# A nanobody against an acidic loop and a glutamine-lined helix

Carboxylates and amides are comfortable in water, so a binder that covers them has to repay the hydrogen bonds it displaces. That is the problem at this site on a putative bacterial restriction endonuclease domain-containing protein, where a run of aspartates lies near a glutamine-rich helix.

Target sequence: MYRRNGVQEYVVWQLYENQVVWFILQAGHYVALTPDDDGILRSRVFPGLWLAVNDLLAGNLAQVLAIVQQGVQTDEHNAFIQKMKA

Starting nanobody: QVQLQESGGGLVQAGGSLRLSCAASGGTSNIKTMAWFRQAPGKAREFAAGIRVGDGSTDYEDSVKGRFTISRDNAKNTMYLQMNSLKPEDTAVYYCAASHIPSSSRLYREERYAYWGKGTQVTVSS

This is the structural model for those sequences.
Amino acid sequence: MYRRNGVQEYVVWQLYENQVVWFILQAGHYVALTPDDDGILRSRVFPGLWLAVNDLLAGNLAQVLAIVQQGVQTDEHNAFIQKMKA
Amino acid sequence: QVQLQESGGGLVQAGGSLRLSCAASGGTSNIKTMAWFRQAPGKAREFAAGIRVGDGSTDYEDSVKGRFTISRDNAKNTMYLQMNSLKPEDTAVYYCAASHIPSSSRLYREERYAYWGKGTQVTVSS
Repeated sequence: MYRRNGVQEYVVWQLYENQVVWFILQAGHYVALTPDDDGILRSRVFPGLWLAVNDLLAGNLAQVLAIVQQGVQTDEHNAFIQKMKA
Repeated sequence: QVQLQESGGGLVQAGGSLRLSCAASGGTSNIKTMAWFRQAPGKAREFAAGIRVGDGSTDYEDSVKGRFTISRDNAKNTMYLQMNSLKPEDTAVYYCAASHIPSSSRLYREERYAYWGKGTQVTVSS
């Protein structure tokens, strides 16, 4: 997968395992992100893009969207947006 | 967007009591945790008390445990902090904070809160 247009991150929903795995590219290898204590996966390429993994797997989409909303209000997200404008 | 407004601060004698209120408005249906933080003059802002909206469970900083009681009225979207047996070291600006993150073991971590009030001053005189 290293030749696939330089993909920095990708997400896999493993249906039989009932889990979501979020991979990031580090030093030529994909490694899995670990959710924090609250079950949230945080993108490194897109600061403020947060995924409430347990709520996603439970179908609680209102909570998934609320967590994204909170993530985009962070200082790191705002700094990222300012850099992209440049 | 969630907006928070504190009220109930003021000047009180040591040993006295105050009740702080934090009214939440806008987009409040997905708030999962709320807390009170306080900042004494010349010090970093610190956790005082927190509450989980879902089950009503609470956490307290050790220095306020037994003296402060946090509660929430779900119908009014208002959080309260009952402060009894106040001491001069409780003098601080008290901030209301809210988050969509349902943290059972992490209510004290201020970086988990996206929404903050402007603060209300509590001054305890001897």

The structures and binding effects described here are computed predictions, not experimental findings. Numbering is sequential along each chain and follows no antibody scheme.

The target presents D36, D37 and D38 on a loop, I40, R42 and W50 on strands, and Q63, A66, I67, Q69, Q70 and Q73 on the helix. The nanobody meets it mostly through CDR3, with N30 and K32 contributing from CDR1. Each trial is compared with the parent, the best design up to that point.

## R106→L and Y115→N

What effect do R106→L and Y115→N have on binding?

Binding is predicted to suffer. In the parent's CDR3, R106 forms a salt bridge with target D37, and Y115 lies against target Q73. The pair removes both a charge and a ring, and the variant has no reliable pose to show which matters more.

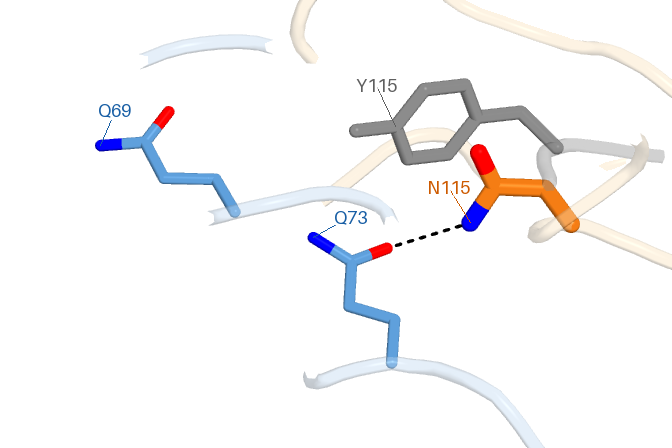
Y115→N near target Q69 and Q73, with the old side chain gray, the new one orange and target residues blue. Each close-up shows one of several predicted models, with close polar atoms joined by dashes; only those that persist from model to model count as bonds in the text.

## Y115→S

What is the outcome of Y115→S alone?

Impaired binding is predicted. The variant's placement is uncertain, but serine is probably too small to cover target Q73 as the tyrosine ring does.

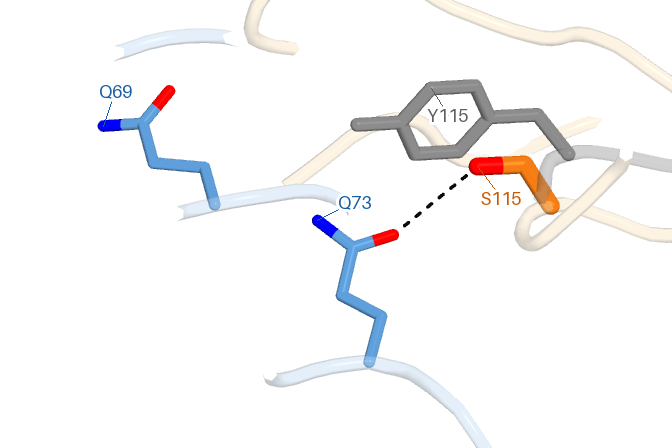
Y115→S beside target Q69 and Q73.

## Y115→D

Would swapping in Y115→D be an upgrade?

No, it is a predicted downgrade, again without a dependable pose. Aspartate also gives up the ring against target Q73. Since neutral serine fares poorly too, the lost surface may be explanation enough without invoking charge.

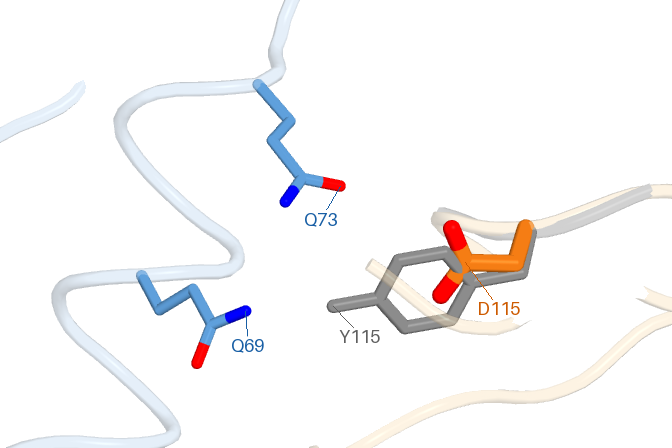
Y115→D laid onto the parent's pose, with target Q69 and Q73.

## S99→V and P102→G

Is complex formation favored by S99→V with P102→G?

It is disfavored in the model. Valine lacks the hydroxyl through which binder S99 hydrogen-bonds to target Q70. P102 only grazes target D38 and Q63, but glycine could loosen CDR3. With the geometry unresolved, either might be responsible.

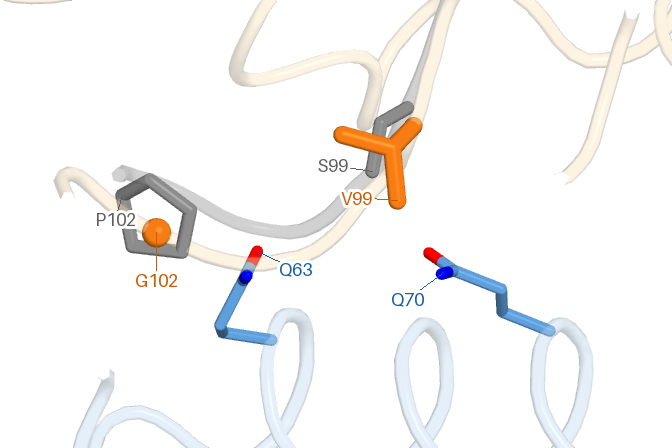
S99→V and P102→G with target Q63 and Q70.

## Y113→K

Would the Y113→K variant be preferred over the parent?

No, the parent is expected to bind better. Contacts do not explain this, since Y113 in CDR3 has no lasting hold on the target and the variant cannot be placed reliably. The ring may help shape the binder's loop.

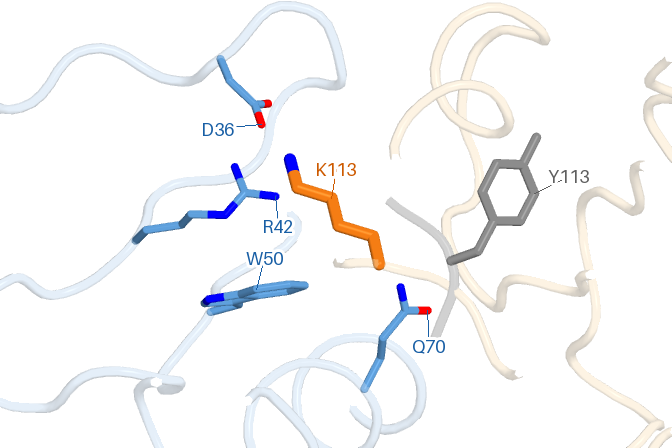
Y113→K laid onto the parent's pose, with target D36, R42, W50 and Q70.

## H100→T and P102→D

How do H100→T and P102→D affect binding?

Modelled binding suffers, and no clear pose emerges. Binder H100 rests on target A66 and Q70, with backbone hydrogen bonds to Q63 and Q70. Threonine offers less packing surface, while D102 could bring negative charge near target D38. The trial cannot separate these possibilities.

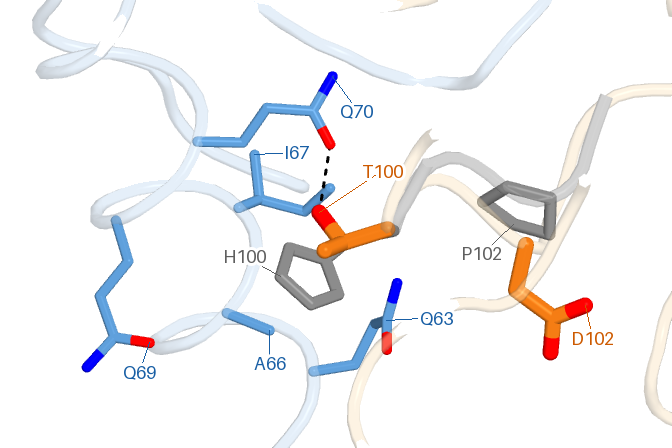
H100→T and P102→D with target Q63, A66, I67, Q69 and Q70.

## I101→V and P102→T

What comes of I101→V with P102→T?

The prediction is weaker binding, with an uncertain arrangement. Binder I101 nestles against target D38, I40 and Q70, and valine is one carbon shorter. Every variant so far that replaces P102 falls behind, but each carries a second replacement, so the proline's role stays open.

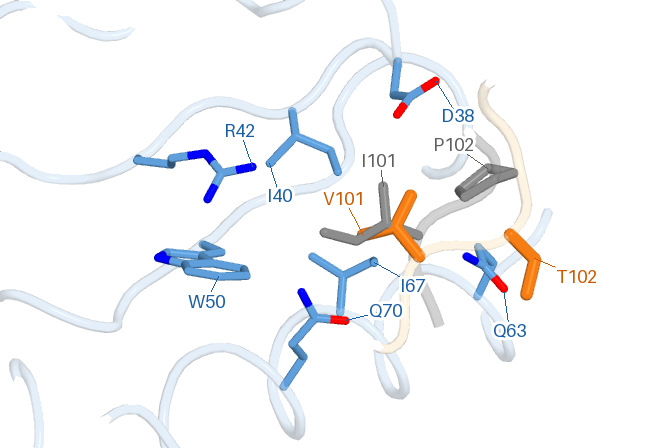
I101→V and P102→T with target D38, I40, R42, W50, Q63, I67 and Q70.

## S99→A and R106→Q

Would introducing S99→A and R106→Q be a step up?

No, the model makes it a step down. Alanine cannot keep the serine's hydrogen bond to target Q70, and neutral glutamine cannot form a salt bridge with target D37. No trustworthy structure is available to apportion the loss.

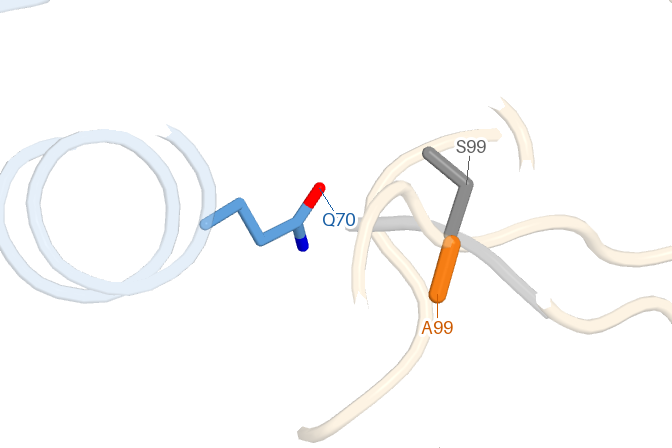
S99→A beside target Q70.

## R106→H

Does R106→H favor or disfavor the complex?

Neither: predicted binding is about the same, and the parent stays. Histidine is shorter and mostly uncharged, so the arginine's salt bridge to target D37 may be dispensable, although the variant's pose is doubtful. This cautions against blaming position 106 for the earlier paired losses.

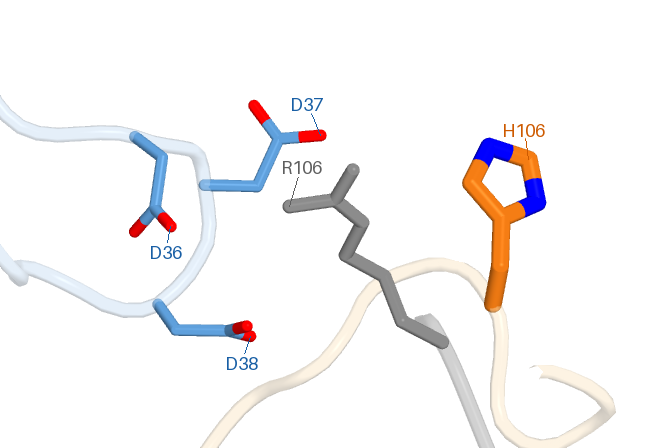
R106→H near target D36, D37 and D38.

## N30→S and A114→K

Would a variant with N30→S and A114→K engage the target better?

No, the computed preference is for the parent. N30 in CDR1 touches target A66, and A114 in CDR3 sits against target Q70. Serine may fall short, or lysine may crowd the helix, but the pose is too uncertain to tell.

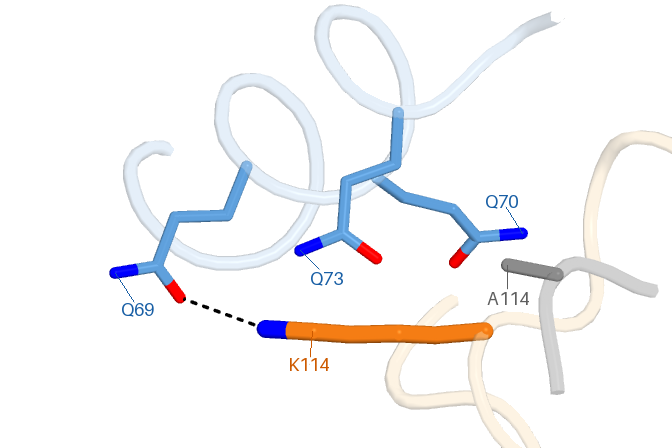
A114→K with target Q69, Q70 and Q73.

## S103→Q

What does S103→Q do to binding?

Predicted binding improves, and this variant becomes the parent. Binder S103 merely brushes target D38, whereas Q103 hydrogen-bonds to it through the backbone, and neighboring S104 gains a hydrogen bond to D38 too. Neither bond uses the glutamine side chain, which suggests that the replacement helps by reseating this stretch of CDR3.

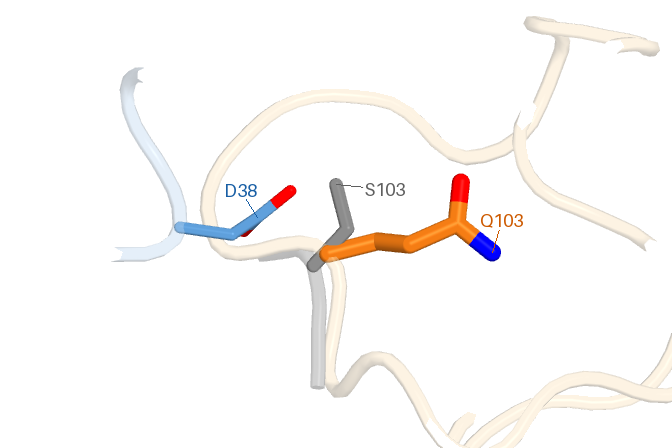
S103→Q beside target D38.

## S104→N and S105→R

What is the result of S104→N with S105→R?

Improved binding is predicted, and both are carried forward. Binder N104 keeps the serine's hydrogen bond to the backbone of target D37 and its own backbone bond to D38, but drops a further bond to D38. At 105, a hydrogen bond to D37 gives way to packing and a salt bridge.

Elsewhere in CDR3, R109 gains a salt bridge to target D38, while Q103 loses its backbone bond. Better charge pairing plausibly outweighs the losses, though neither replacement is tested alone.

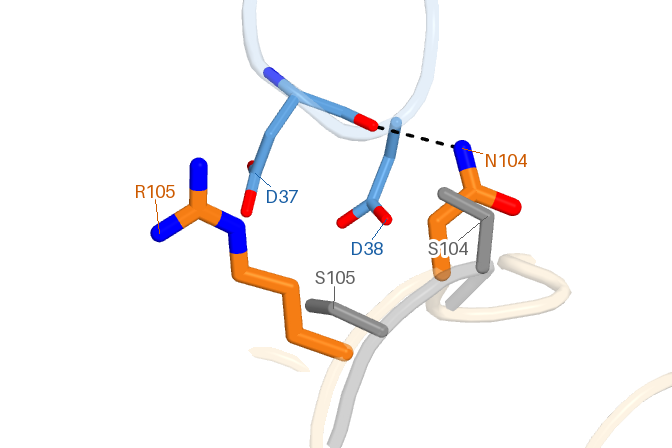
S104→N and S105→R with target D37 and D38.

## K32→E and R109→Q

Would K32→E with R109→Q be an upgrade?

No, a large downgrade is predicted, with no convincing pose. In the parent, K32 in CDR1 hydrogen-bonds to target Q63, and R109 pairs with target D37 and D38. Removing two positive charges and adding a negative one probably suits this acidic site badly.

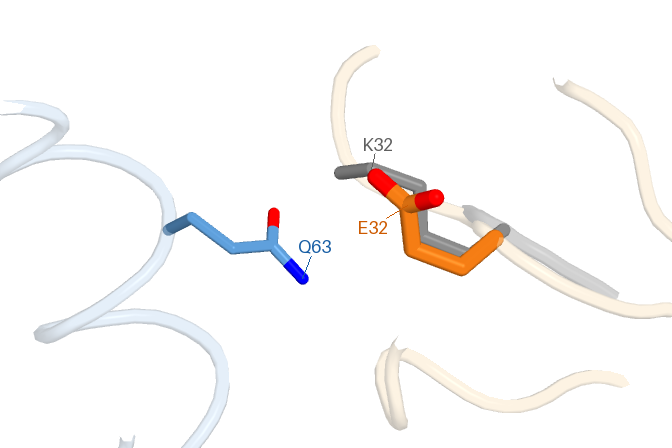
K32→E beside target Q63.

## Y115→W

Is association favored or disfavored by Y115→W?

It is favored in the model, and the tryptophan is kept. Tyrosine packs against target Q73, while the larger indole spans both Q70 and Q73. Binder H100 also gains a hydrogen bond to the backbone of target A66. Taken with the smaller residues tried here, this suggests that a broad aromatic face suits these glutamines.

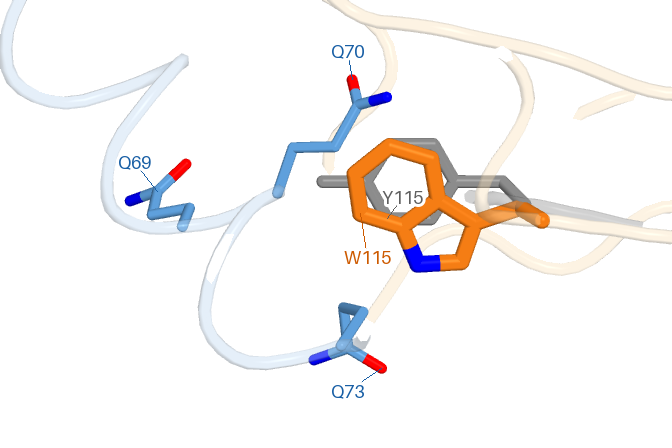
Y115→W with target Q69, Q70 and Q73.

## R109→L and R112→Q

Would R109→L with R112→Q be preferred for engaging the target?

No, the parent is predicted to bind far better, and the variant's position is unresolved. Both CDR3 arginines form salt bridges with target D37 and D38. R112 also reaches D36, and its backbone hydrogen-bonds to Q70. Neutral side chains forfeit the salt bridges, a loss that apparently exceeds any relief from R112's closeness to the like-charged target R42.

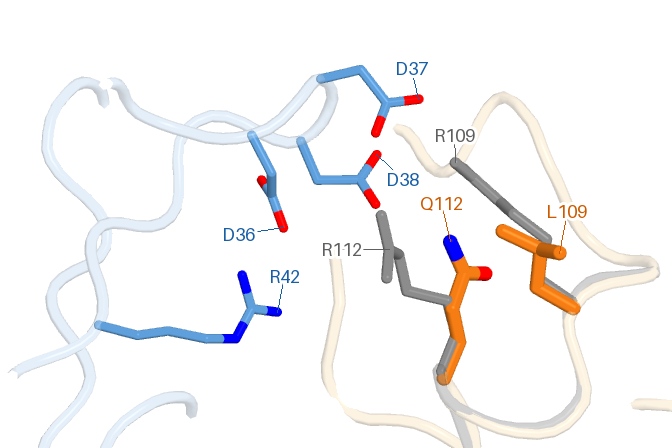
R109→L and R112→Q laid onto the parent's pose, with target D36, D37, D38 and R42.

## H100→F and R105→K

How does binding respond to H100→F with R105→K?

Computed binding improves, and both are retained. Binder F100 keeps the backbone bonds to target Q63 and Q70. It loses the histidine's bond to the A66 backbone, but packs on Q70 as well as A66. K105 still leans on target D37, without the salt bridge. Better packing by the nonpolar ring may compensate, but the pairing leaves the credit unassigned.

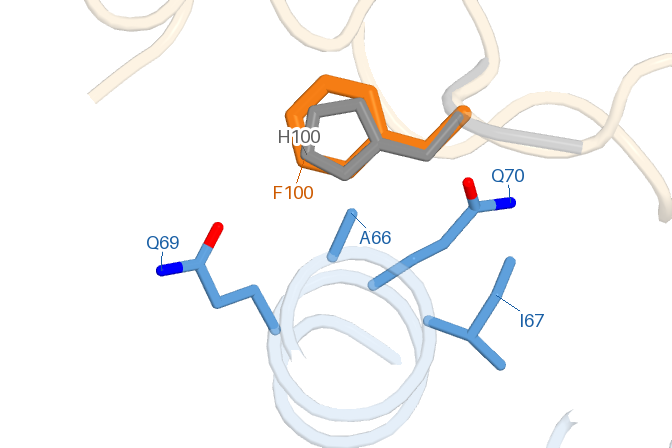
H100→F with target A66, I67, Q69 and Q70.

## What the target wants

The best design overall carries H100→F, S103→Q, S104→N, S105→K and Y115→W. It is predicted to bind far better than the starting nanobody, with moderate confidence in its interface.

Final sequence: QVQLQESGGGLVQAGGSLRLSCAASGGTSNIKTMAWFRQAPGKAREFAAGIRVGDGSTDYEDSVKGRFTISRDNAKNTMYLQMNSLKPEDTAVYYCAASFIPQNKRLYREERYAWWGKGTQVTVSS

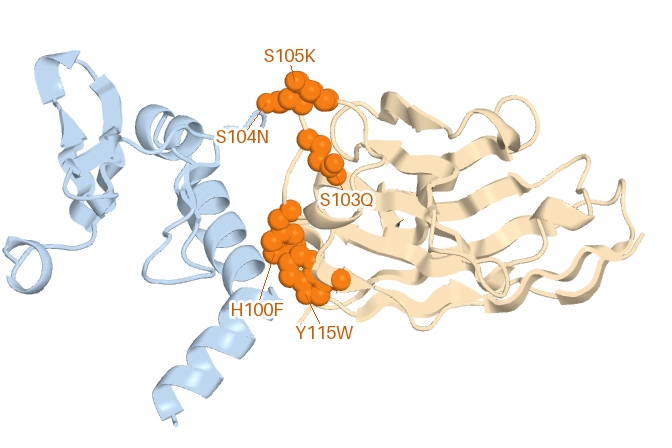
The final complex, with the target pale blue, the binder pale orange and side chains that differ from the start as orange spheres.

At the target's D36–D38 loop, the predictions favor positive charge from binder R109 and R112, supported by hydrogen bonds from N104. Both large setbacks remove R109 along with another basic residue, whereas salt bridges from 105 and 106 appear less essential.

Along the target's helix, they favor rings at binder positions 100 and 115, with tryptophan the best tried at 115. The best design also keeps hydrogen bonds from S99 and K32 to target Q70 and Q63, a small A114 against Q70, and I101 against I40, although these positions are tested only in pairs.

The predictions argue against small polar or acidic residues at 115, lysine in place of Y113 and, more tentatively, replacing P102. Above all, they disfavor stripping away the positive charges that face the aspartates.